The target was an NAD-dependent epimerase/dehydratase domain-containing protein from Alphaproteobacteria.

Target sequence: MKTILVTGGAGFIGAHLARRLLETGREVVVLDDLSSGKRDNVPKAATFINGSILDKEVVRGALSGVDACIHLAAVASVEKCNRELTHSHAINITGFLNLVEEIAKSGTKRTVVYASSAAVYGASQNLPLSEEGKCVPLSPYGADKLSCELHARAAYEVYGLSTTGLRFFNVFGPGQDPQSPYSGVITKFAQRLGNNEDIVIYGDGMQTRDFVYVADVVEALIRSAERIPDGARILNVCSGVETSINELARIMIEETRSQCAISYVDGLLGEVRRSQGCTQALQAELDHRCRTDLRAGLAQLLTQGRQ

Starting binder sequence: RRLTLEEKLDAMADYFQYMYGLGDGPSARQMREFYRRDLRGPDEDEEDEDEFFREYVRREYGSDEEFRYFRRRR

Every structure and every effect on binding here was predicted by computer, and none was measured.

## Variant 1: L22K

Upon the L22K edit, the complex was predicted to form far less readily than with the starting binder, our initial template. In the binder's first helix, L22 had rested against target V185, R209 and I245, with its backbone hydrogen-bonded to R209. The lysine variant could not be placed reliably. Presumably a positive charge was a poor match for two hydrophobic side chains and an arginine.

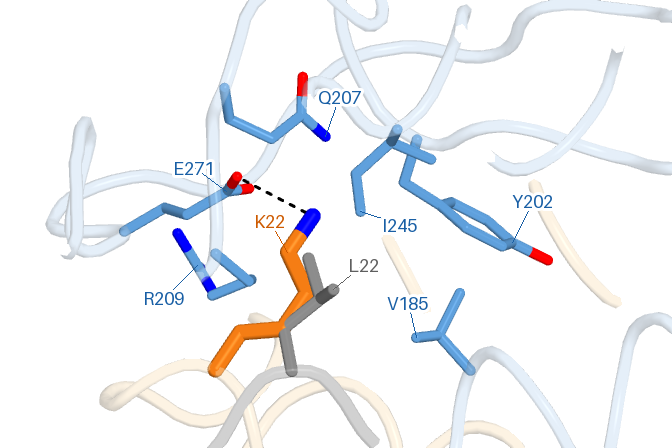
L22K near target V185, R209 and I245, with the old side chain gray, the new one orange and target residues blue. The close-ups each come from a single predicted structure, whose polar contacts are dashed; the text counts only contacts that most of the models share.

## Variant 2: D24P

For the binder in complex with the target, D24P was modelled as a strongly affinity-reducing edit. From a binder loop, D24 had made a salt bridge to target R209 and hydrogen bonds to the backbone of target E271 and V272. Proline's side chain can do neither, which may be why no dependable binding geometry emerged.

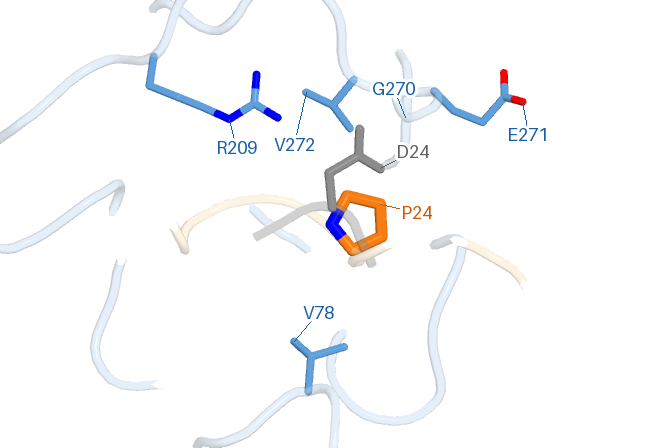
D24P laid onto the template's pose, with target R209, G270, E271 and V272.

## Variant 3: F16Y, D24E, E33M

Together, F16Y, D24E and E33M likely disfavored complex formation, according to the prediction. F16, in the first helix, had touched target E79 and Y182, and E33, in the second, had touched target L268. D24E kept the loop's charge but lengthened its side chain. With the variant's placement uncertain, we cannot blame any one edit.

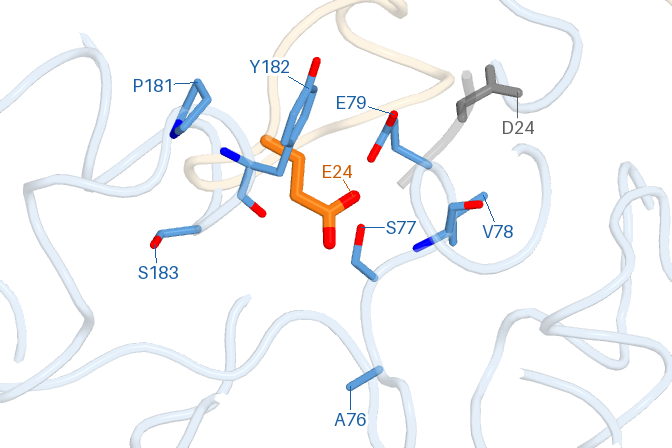
D24E superimposed on the template's pose, with target residues including S77, V78, E79 and Y182.

## Variant 4: D14L, D24T, Q30H

Next came D14L, D24T and Q30H, predicted to be much looser than the template. D14, in the first helix, had paired with target K188 and hydrogen-bonded to target Y202. Q30, in the second, had bonded to the backbone of target L269. No trustworthy complex was obtained. Removing the acids that faced target K188 and R209 is a plausible cause, though the edits were not separated.

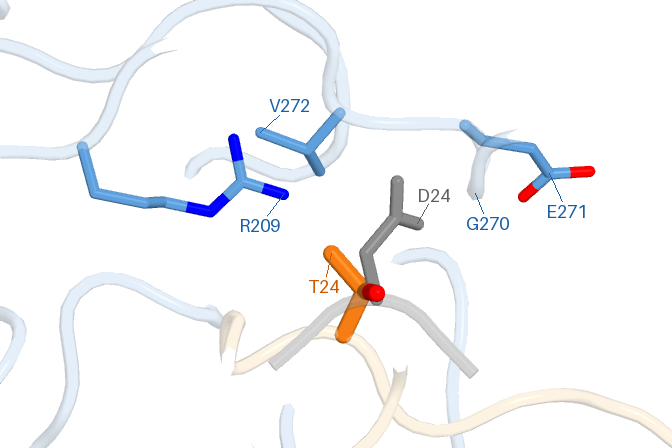
D24T beside target R209, G270, E271 and V272.

## Variant 5: Y18F, L22F, D24P

Looking at Y18F, L22F and D24P, the computed binding verdict was strongly unfavorable. Y18, in the first helix, had nestled among target V185, F189, I201 and Y202, but the variant found no convincing position. Remember that D24P had been very damaging alone, so this tells us little about either phenylalanine.

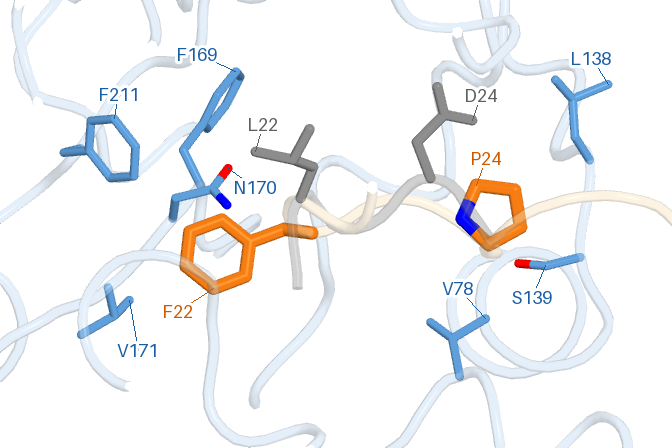
L22F and D24P laid onto the template's pose, with target residues including F169, N170, V171 and F211.

## Variant 6: Y20D

Predicted binding strength for the Y20D variant seemed higher than for the template. This first-helix tyrosine had leaned on target V78 and E79 and hydrogen-bonded to target N82. Aspartate instead bonded to target S77 and the backbone of V78 and E79. Why would an acid suit a spot beside a glutamate? Probably because backbone NH groups and a serine hydroxyl are good partners for a carboxylate. This variant became the template.

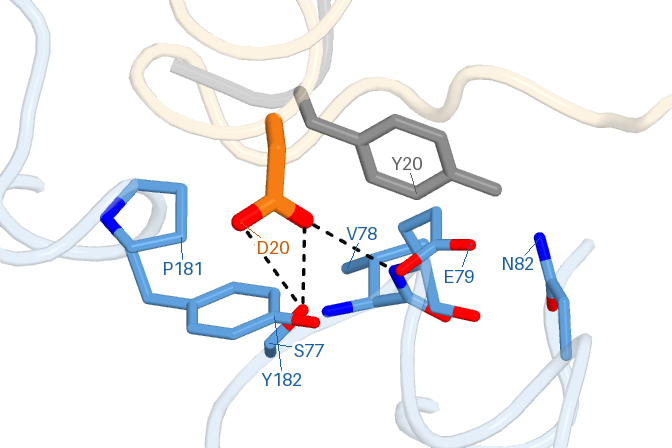
Y20D among target S77, V78, E79 and N82.

## Variant 7: A11V

Upon A11V, the modelled complex formed about as readily as before. At this first-helix position, alanine and valine both merely grazed target Y202, so the extra bulk apparently had little to engage. Binder D24 lost its backbone partners at target E271 and V272, without an evident net cost. The template kept A11.

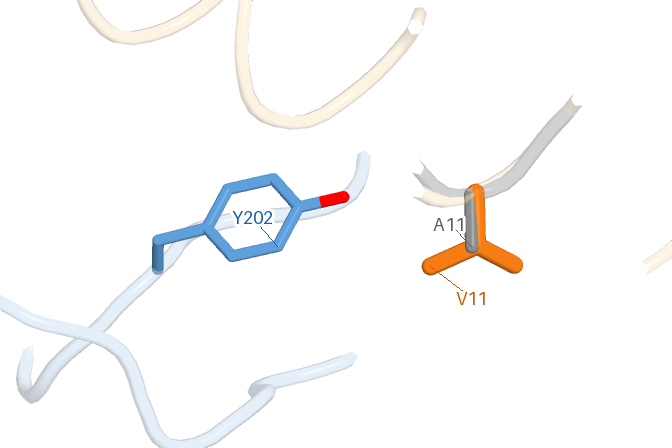
A11V next to target Y202.

## Variant 8: F34L

In the predicted complex, F34L was an affinity-reducing edit. From the second helix, F34 had lain against target Y202 and V265, whereas leucine met target L268 instead. Packing between binder D14 and target Y202 also disappeared, as did that between binder Q30 and target L268. The aromatic ring seems to have offered a reach that leucine lacked.

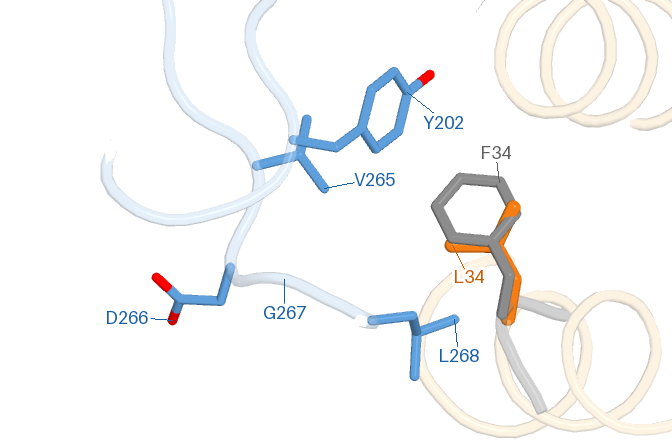
F34L with target Y202, V265 and L268.

## Variant 9: D14L, S27A, Y69F

D14L, S27A and Y69F were expected to disfavor complex formation heavily. In this template, D14 had formed salt bridges with target K188 and R192. S27, in a loop, had only brushed target N82, while Y69, in the fourth helix, had rested on target N82 and R83. The variant's binding mode was unresolved. D14L is the natural suspect, having also appeared in variant 4, but it was not tested alone.

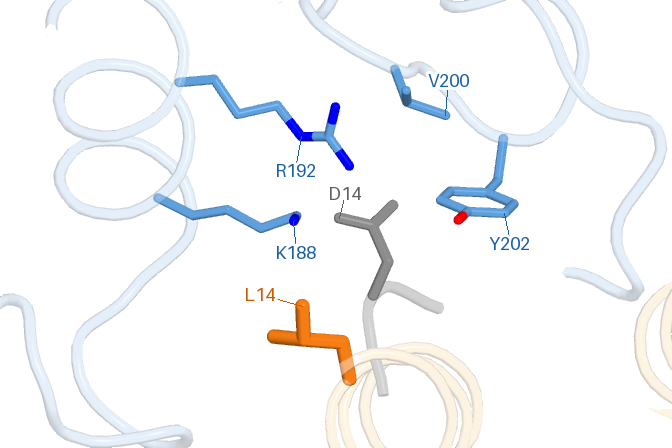
D14L overlaid on the template's pose, with target K188, R192, V200 and Y202.

## Variant 10: F16V

Then came F16V, probably tighter than the template by the prediction. Phenylalanine had contacted target E79, P181 and Y182, and valine retained only E79, so the local contacts do not explain the gain. Adjustments nearby may have helped: binder D20 settled against target S77, binder Y18 reached target K188, and the backbone of binder P26 bonded to target N82. F16V joined Y20D in the template.

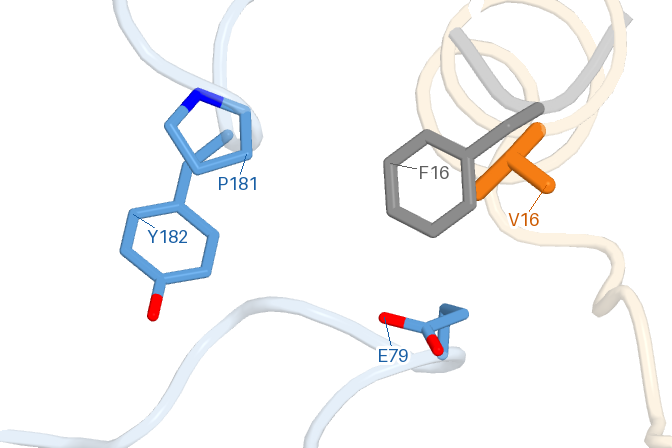
F16V near target E79, P181 and Y182.

## Variant 11: D24K

For D24K, the modelled binding verdict was strongly unfavorable. The salt bridge to target R209 vanished, along with the hydrogen bonds to target E271 and V272, and the lysine's positive charge sat close to that same arginine. The simplest reading is that an attraction had become a repulsion.

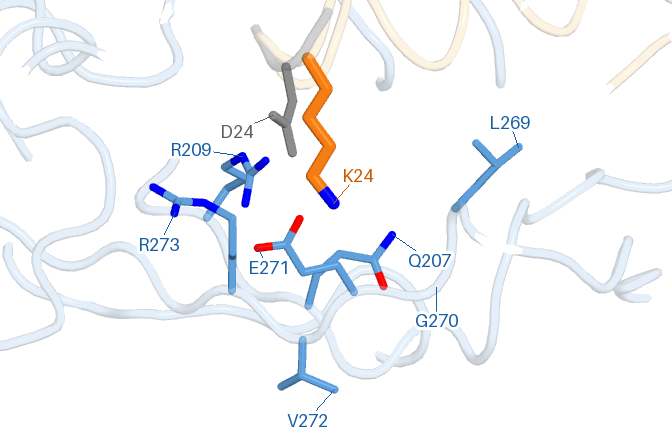
D24K with target R209, E271 and V272.

## Variant 12: A11I

Computed binding strength for the A11I variant seemed level with the template. Like valine before it, isoleucine only skimmed target Y202. Elsewhere, binder F34 picked up target G267, and binder D38 came close to the similarly charged target D266. Position 11 again looked peripheral, and the edit was not kept.

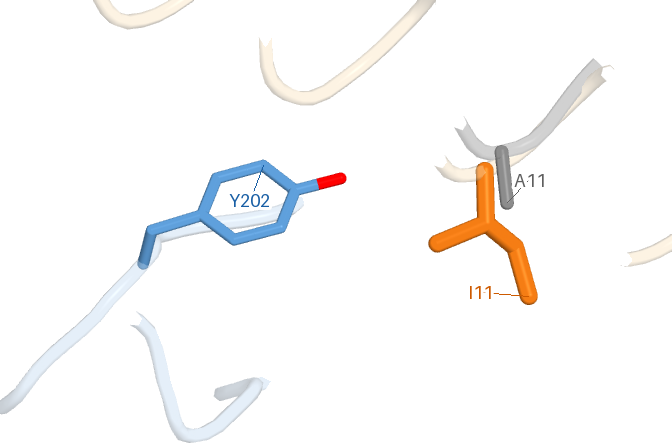
A11I next to target Y202.

## Variant 13: A11L, V16R, D38N

Upon A11L, V16R and D38N, the complex was predicted to form more readily. L11 still hardly reached target Y202, and R16 touched target E79 as valine had. In the second helix, D38 had made only glancing contact around target D266, whereas N38 hydrogen-bonded to that residue's backbone. Replacing an acid near another acid with a neutral hydrogen-bond donor makes chemical sense, but no variant isolated that edit. All three entered the template.

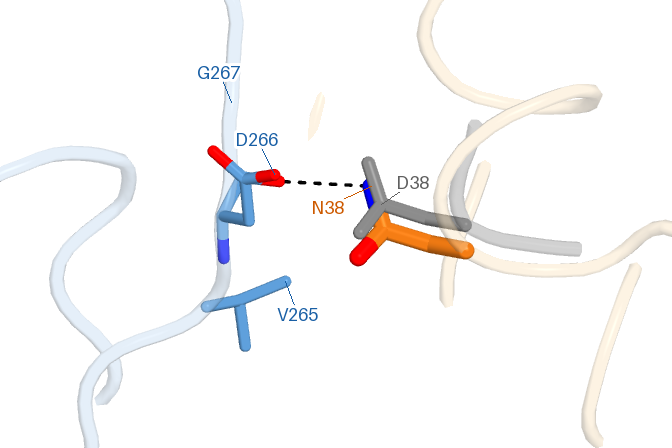
D38N beside target V265, D266 and G267.

## Variant 14: N38V

For this complex, N38V was computed to be a sharply affinity-reducing edit. Valine's side chain could not replace the hydrogen bond from N38 to the backbone of target D266, and the binder's placement became uncertain. Valine also branches close to the backbone, which may have suited the helix poorly.

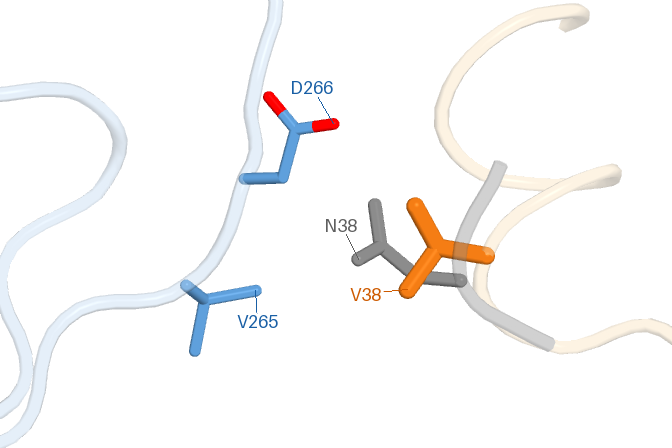
N38V laid onto the template's pose, with target V265 and D266.

## Variant 15: Y15V

Y15V likely disfavored complex formation, and by a wide predicted margin. In the first helix, Y15 had pressed against target Y202, as had binder D14, Y18 and F34. No reliable arrangement emerged with valine, which was perhaps too short to complete that cluster.

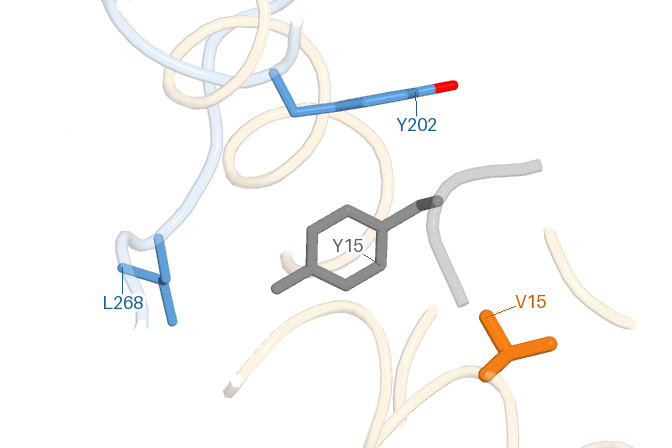
Y15V superimposed on the template's pose, with target Y202 and L268.

## Variant 16: N38H

As for N38H, its predicted binding was probably indistinguishable from the template's. Histidine preserved the hydrogen bond to the backbone of target D266 and added packing against target V265 and D266. Set beside the valine result, this suggests that the hydrogen bond mattered more than extra contact. The template kept N38.

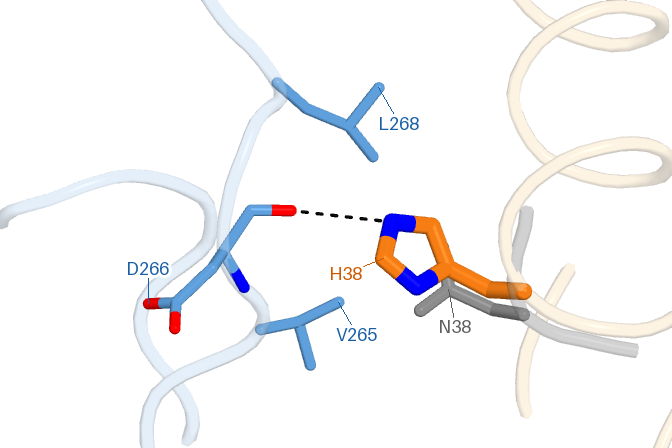
N38H with target V265, D266 and L268.

## What the predictions favored

The best design was variant 13, carrying A11L, F16R, Y20D and D38N relative to the start, and it was predicted to bind far better than the starting binder.

Final binder sequence: RRLTLEEKLDLMADYRQYMDGLGDGPSARQMREFYRRNLRGPDEDEEDEDEFFREYVRREYGSDEEFRYFRRRR

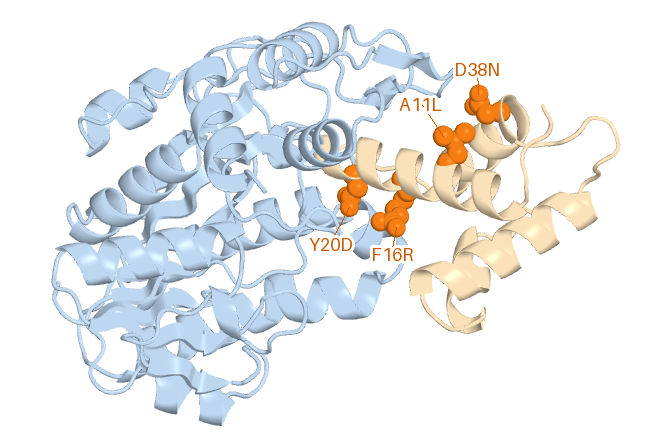
The whole final complex, with the target pale blue, the binder pale orange and side chains that differ from the start as orange spheres.

So what did this target want from a binder? The predictions favored well-placed acids: aspartate at binder position 24 facing target R209, and at 20 facing target S77 and the adjoining backbone. Aspartate at 14, facing target K188, probably belonged with them, though that evidence came only from combined edits.

They also favored hydrophobic packing, with binder L22 against target V185 and I245, and aromatic rings at binder 15 and 34 around target Y202. Binder Y18 lay between these patches but was never edited alone. At binder 38, a hydrogen-bond donor such as asparagine or histidine suited the backbone of target D266. There was more freedom at binder 11, which accepted several aliphatic residues, and at 16, where valine and arginine both appeared in improved designs.

The things to avoid in the binder, on these predictions, were lysine at 22 or 24, proline at 24, valine at 38, and smaller aliphatic side chains in place of the rings at 15 and 34.